Q: What is the target, and where does the binder sit on it?

A: It is the plasmid stabilization protein ParE, from Pseudomonadota. The site spans a strand near its N-terminus and the helical surface beside it, met by helices 3 and 4 of a 91-residue minibinder. All structures and binding effects here are computed, and none has been tested by experiment.

Q: The target sequence is: MKPKEWALDISSVALRDYQEILVWTQSQFSSQQARIYAQTIASALQELQGGPDIPGVKWRPELGKKIASLHVARKGYKGRHFVIFNVIENSAVIRVLRLFHDSMDLQRHQLSFDTKDDLVDKKDDAE

The starting binder, our first reference, is: SLERRLARRLERAMRRFLAALLRQVKDGRERREIRRELRELIRKGNFKANLGFIFEGRLVIAKNGIRDREVRRLLAEVFELFRAVYRAPPD

Each mutant is compared with the reference, meaning the best design so far. What does F55→V do in binder helix 3?

A: F55 rests against target L22, A34, R35 and A38. The swap is predicted to be very harmful, leaving no reliable bound pose. Valine is probably too short to cover the patch that the ring spans.

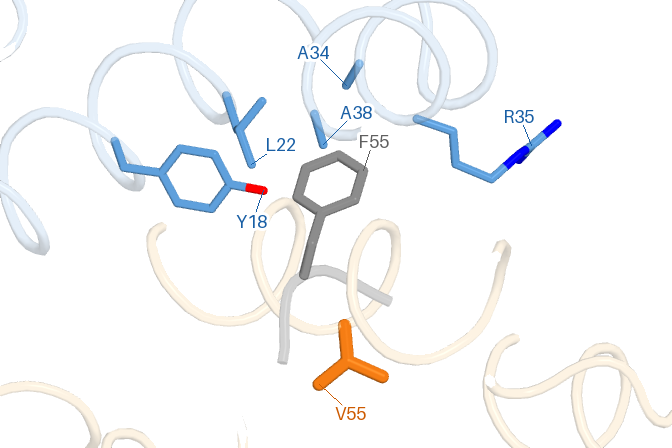
F55→V near target Y18, L22, A34, R35 and A38, with the old side chain gray, the new one orange and target residues blue. Here and below, any dashes link polar atoms that lie close in one sampled model; a bond that most other predictions lack is treated as absent in the text.

Q: What about R87→N, in helix 4?

A: R87 lies against D9 on the target strand and forms a salt bridge with it. The predicted effect is strongly negative. The binder cannot be placed with confidence, plausibly because asparagine has neither the charge nor the reach for that pairing.

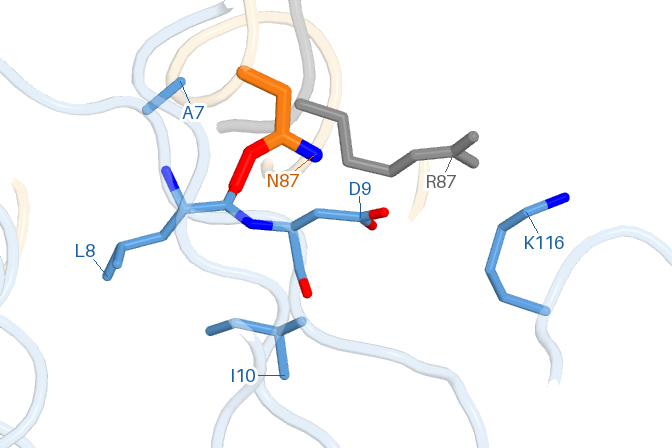
R87→N beside target L8, D9 and I10.

Q: How does K48→F fare in helix 3?

A: K48 touches target A42, S43 and Q46, with a hydrogen bond to S43. This mutant is computed to be highly unfavorable. No dependable pose emerges; a rigid ring cannot supply that bond and may crowd the target helix.

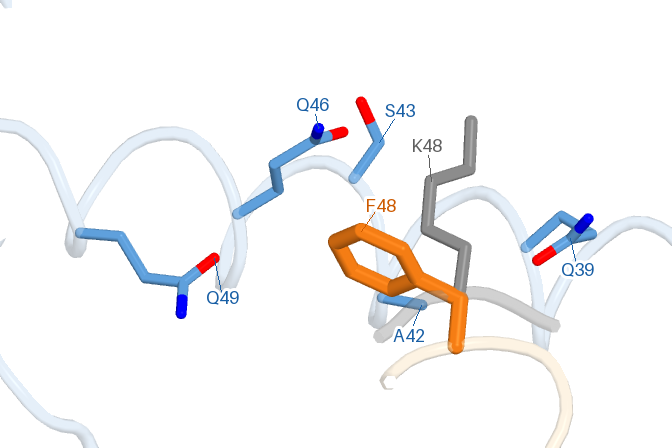
K48→F with target A42, S43 and Q46.

Q: And an acid there, K48→D?

A: Again the swap replaces the lysine bonded to target S43, and it is predicted to be very harmful. The placement becomes uncertain. Aspartate is polar, but it is short, oppositely charged and normally unable to donate a side-chain hydrogen bond, any of which could matter.

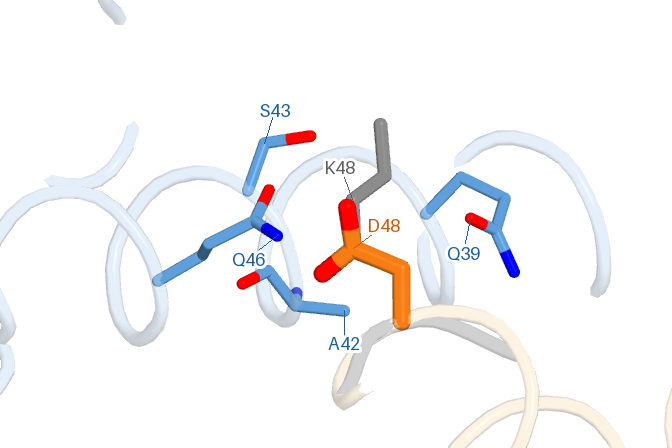
K48→D laid onto the reference pose, near target A42, S43 and Q46.

Q: What happens with K48→L?

A: Leucine replaces the chain running along target A42, S43 and Q46, and the predicted effect is sharply negative. There is no convincing pose. Taken together, the aromatic, acidic and aliphatic swaps suggest that this position depends on lysine's flexible reach and positive tip.

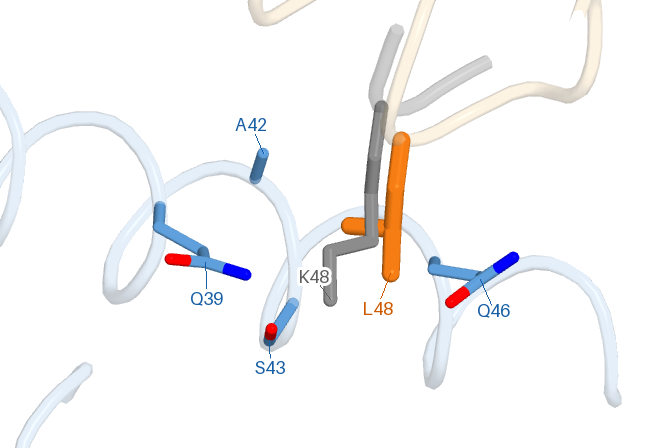
K48→L alongside target Q39, A42, S43 and Q46.

Q: What does R87→D do?

A: It removes the arginine paired with target D9 and is computed to be strongly unfavorable. The complex has no well-defined arrangement. The acids may repel each other, although neutral asparagine also fares badly, so losing arginine may be explanation enough.

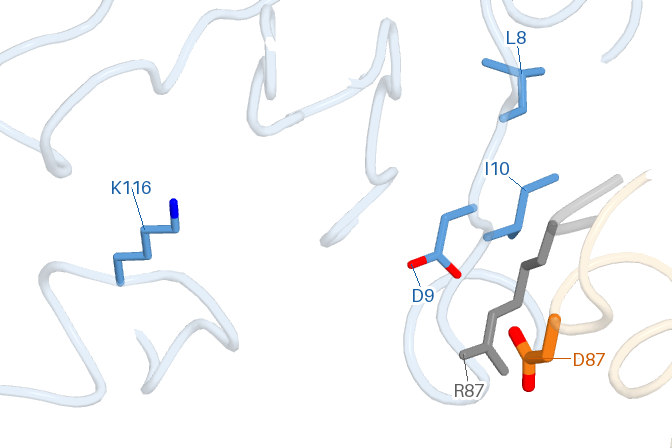
R87→D near target L8, D9 and I10.

Q: How about L51→V, in helix 3?

A: L51 nestles against target Y18 and A42. The swap is predicted to be highly harmful, with no trustworthy pose. Valine remains hydrophobic, but it probably falls short of those partners, and its branching near the backbone suits a helix less well.

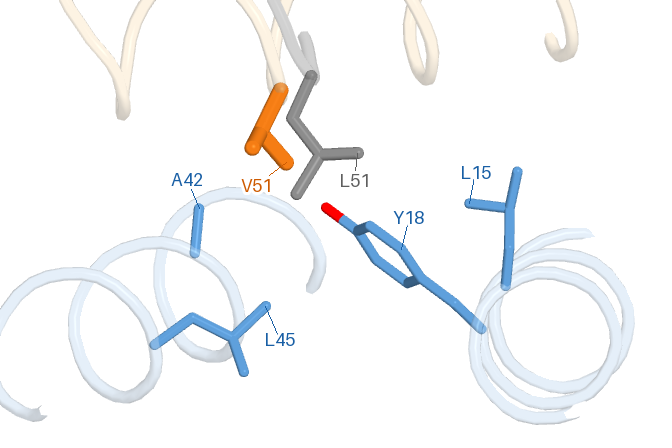
L51→V among target L15, Y18, A42 and L45.

Q: What comes of F55→E?

A: The ring covering target L22, A34, R35 and A38 is removed, and the predicted effect is strongly negative. No reliable placement remains. Glutamate could in principle pair with target R35, but this result and the valine one both point to a need for broad nonpolar contact.

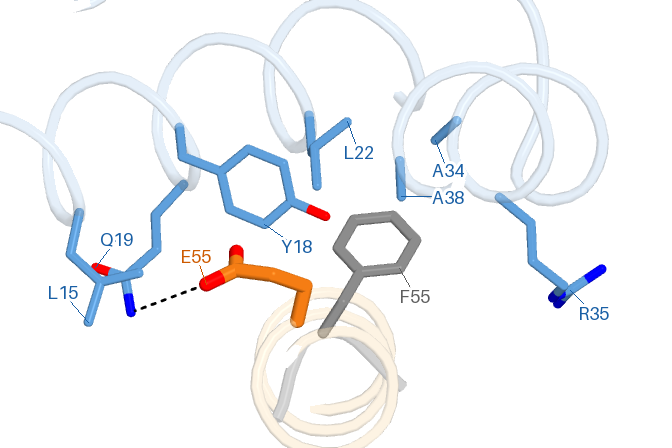
F55→E with target Y18, L22, A34, R35 and A38.

Q: And I54→S, next door?

A: I54 only grazes target Q19. The mutant is computed to be very unfavorable, and its pose is uncertain. So faint a contact does not explain that; isoleucine may instead support the binder's own packing.

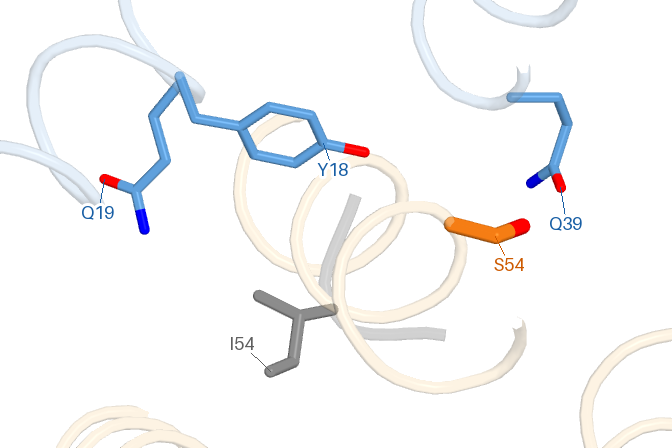
I54→S laid onto the reference pose, near target Y18, Q19 and Q39.

Q: What does E3→R do, over in helix 1?

A: E3 has no lasting contact with the target. The swap is predicted to be very helpful, and this mutant becomes the reference. R3 forms a salt bridge with target E5, in the loop before the strand. Reversing the charge probably adds an anchor at the edge of the site.

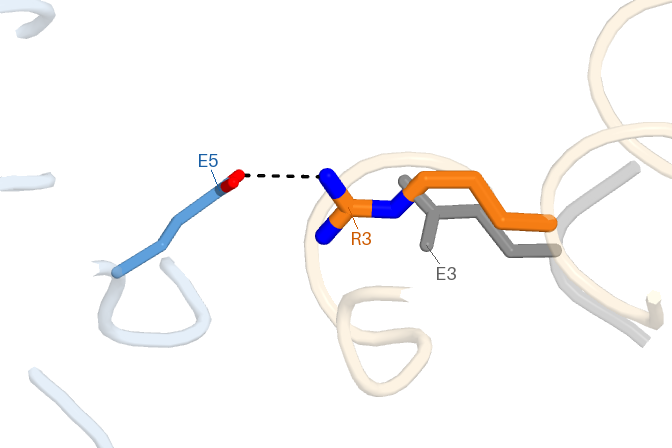
E3→R beside target E5.

Q: With R3 in place, how does Y86→F fare in helix 4?

A: The backbone of Y86 hydrogen-bonds to the backbone of target L8. The predicted effect is negative, so tyrosine stays. F86 keeps that bond, which leaves the decline unexplained by the contacts, though the missing hydroxyl evidently has some role in the model.

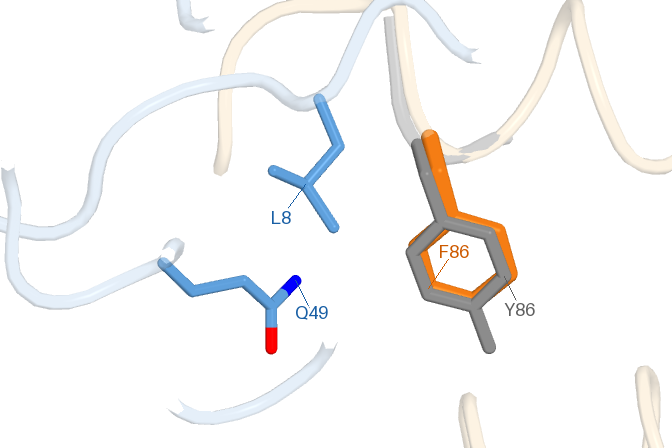
Y86→F near target L8 and Q49.

Q: What about E56→A, in helix 3?

A: E56 leans on target R35 and makes a salt bridge with it. The swap is predicted to be harmless, with no real gain, so the reference stands. A56 makes no persistent target contact. The bridge may be worth little because water competes well for exposed charges.

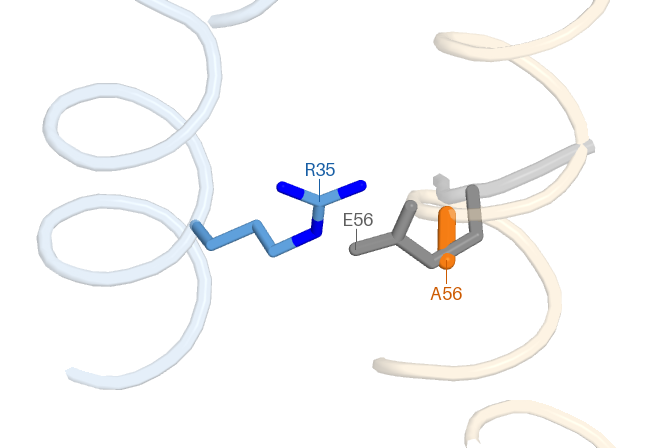
E56→A beside target R35.

Q: How does R83→N turn out, in helix 4?

A: R83 hydrogen-bonds to the backbone of target I10 and touches S11. This mutant is computed to be strongly unfavorable. N83 keeps the bond but loses S11, and the pose shifts, separating binder F47 from target I10 and undoing the packing of binder K48 against target S43. A shorter side chain may keep the bond only by pulling the binder out of position.

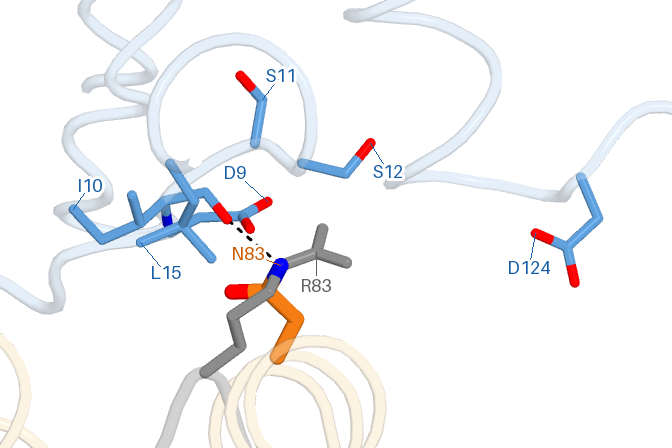
R83→N with target I10, S11, S12 and L15.

Q: And R72→K, in the same helix?

A: R72 does not steadily engage the target. The predicted effect is neutral, and the swap is not carried forward. Lysine finds no stable partner either, as seems reasonable for a charge-preserving change outside the contact surface.

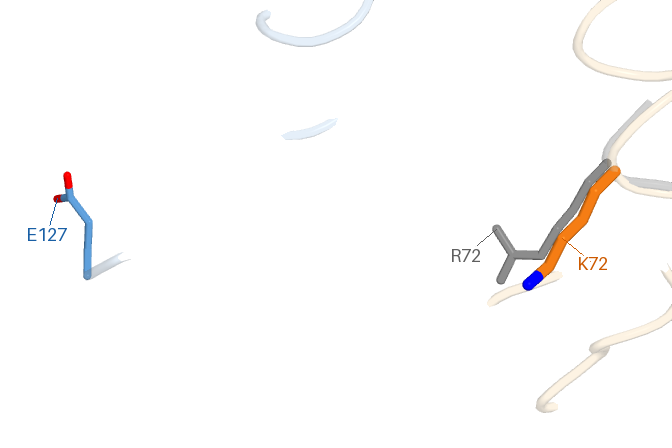
R72→K shown with target E127.

Q: What happens with R3→A?

A: R3 holds the salt bridge to target E5, and replacing it is predicted to be very harmful. Alanine makes no steady contact and the binder moves: its R87 loses a backbone hydrogen bond to target L8, and its P90 leaves target E5. This suggests that arginine itself contributes, beyond the removal of the original glutamate.

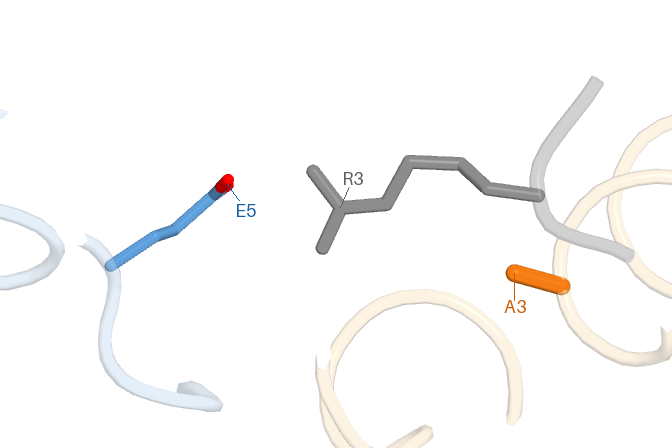
R3→A near target E5.

Q: How about I54→Q?

A: The isoleucine just brushes target Q19. The swap is computed to be highly unfavorable. Q54 makes only a glancing contact with target L15, so the interface again explains little. With serine also faring badly, a hydrophobic side chain may be needed to keep helix 3 well seated.

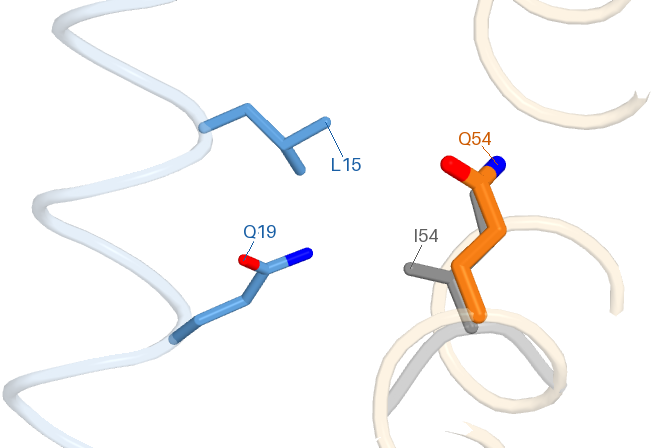
I54→Q with target L15 and Q19.

Q: What does L51→F do?

A: L51 meets target Y18 and A42, and the predicted effect of enlarging it is strongly negative. F51 keeps both partners and reaches target L45, while binder K48 stops packing against target S43. The ring may wedge the helices apart. Given the valine result, this spot seems to fit leucine closely.

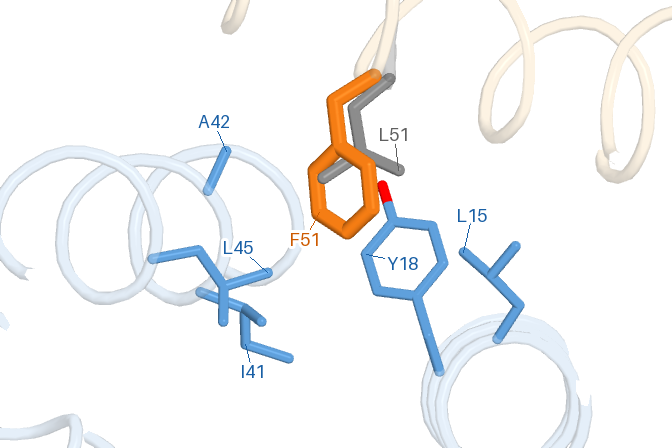
L51→F among target Y18, A42 and L45.

Q: What about F79→Q, in helix 4?

A: In the reference, F79 lies against target L15. The mutant is computed to be favorable and becomes the new reference. Q79 keeps that contact and adds a hydrogen bond to target Q19. Binder I54, L59 and P90 gain packing with target Q19, V23 and W6, respectively, although binder R87 loses its backbone bond to target L8. Glutamine probably suits this border between nonpolar and polar surface.

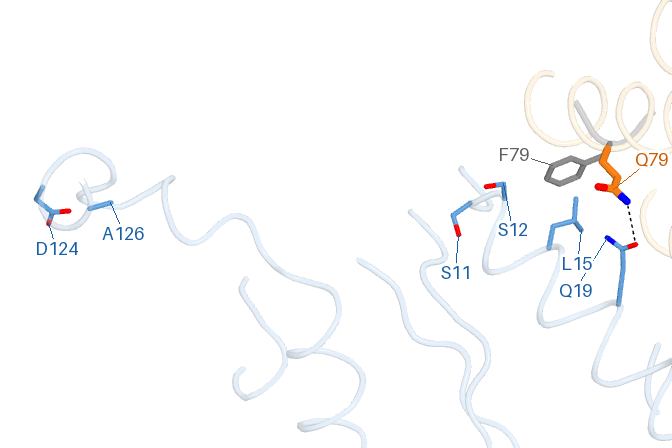
F79→Q near target S12, L15 and Q19.

Q: How does R83→N fare with Q79 present?

A: Here R83 bonds to the backbone of target I10 and stretches across S11, S12 and L15. The swap is again predicted to be very harmful. N83 retains only the bond, and binder I54, F82 and P90 lose their packing with target Q19, L15 and W6, respectively. In both backgrounds, arginine's long chain seems to matter beyond its hydrogen bond.

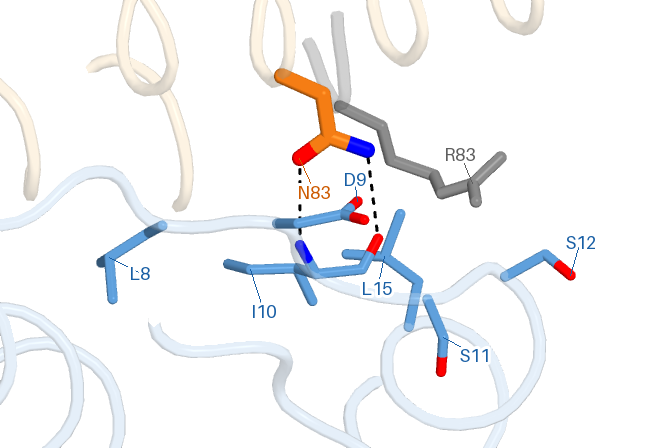
R83→N alongside target I10, S11, S12 and L15.

Q: Which design comes out best overall?

A: The one carrying E3→R + F79→Q, which is computed to be far more favorable than the start and has a confidently modeled interface.

Its sequence is: SLRRRLARRLERAMRRFLAALLRQVKDGRERREIRRELRELIRKGNFKANLGFIFEGRLVIAKNGIRDREVRRLLAEVQELFRAVYRAPPD

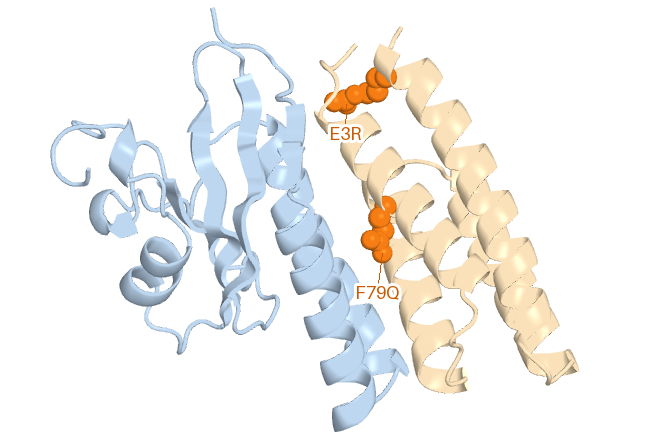
The final complex, with the target pale blue, the binder pale orange and the side chains from E3→R + F79→Q as orange spheres.

Q: So what does this target want from a binder?

A: On helix 3, the predictions favor closely fitted nonpolar side chains: leucine at 51 against target Y18 and A42, a broad ring at 55 over target L22 and A38, and isoleucine at 54. Beside them, they favor lysine at 48, bonded to target S43. Binder F47, L59 and F82 also line the interface, but no swap probes them.

Around the target's strand, they favor arginines at binder positions 3 and 87, paired with target E5 and D9, and another at 83, reaching the backbone of target I10. Tyrosine is preferred to phenylalanine at 86, and glutamine to phenylalanine at 79, where it can bond to target Q19. Binder positions 56 and 72 tolerate alanine and lysine, respectively, so not every salt bridge appears to count equally.

The predictions argue against trading the positive side chains at 3, 48, 83 and 87 for neutral or acidic ones, making 54 polar, shrinking or charging 55, and making 51 either smaller or bulkier.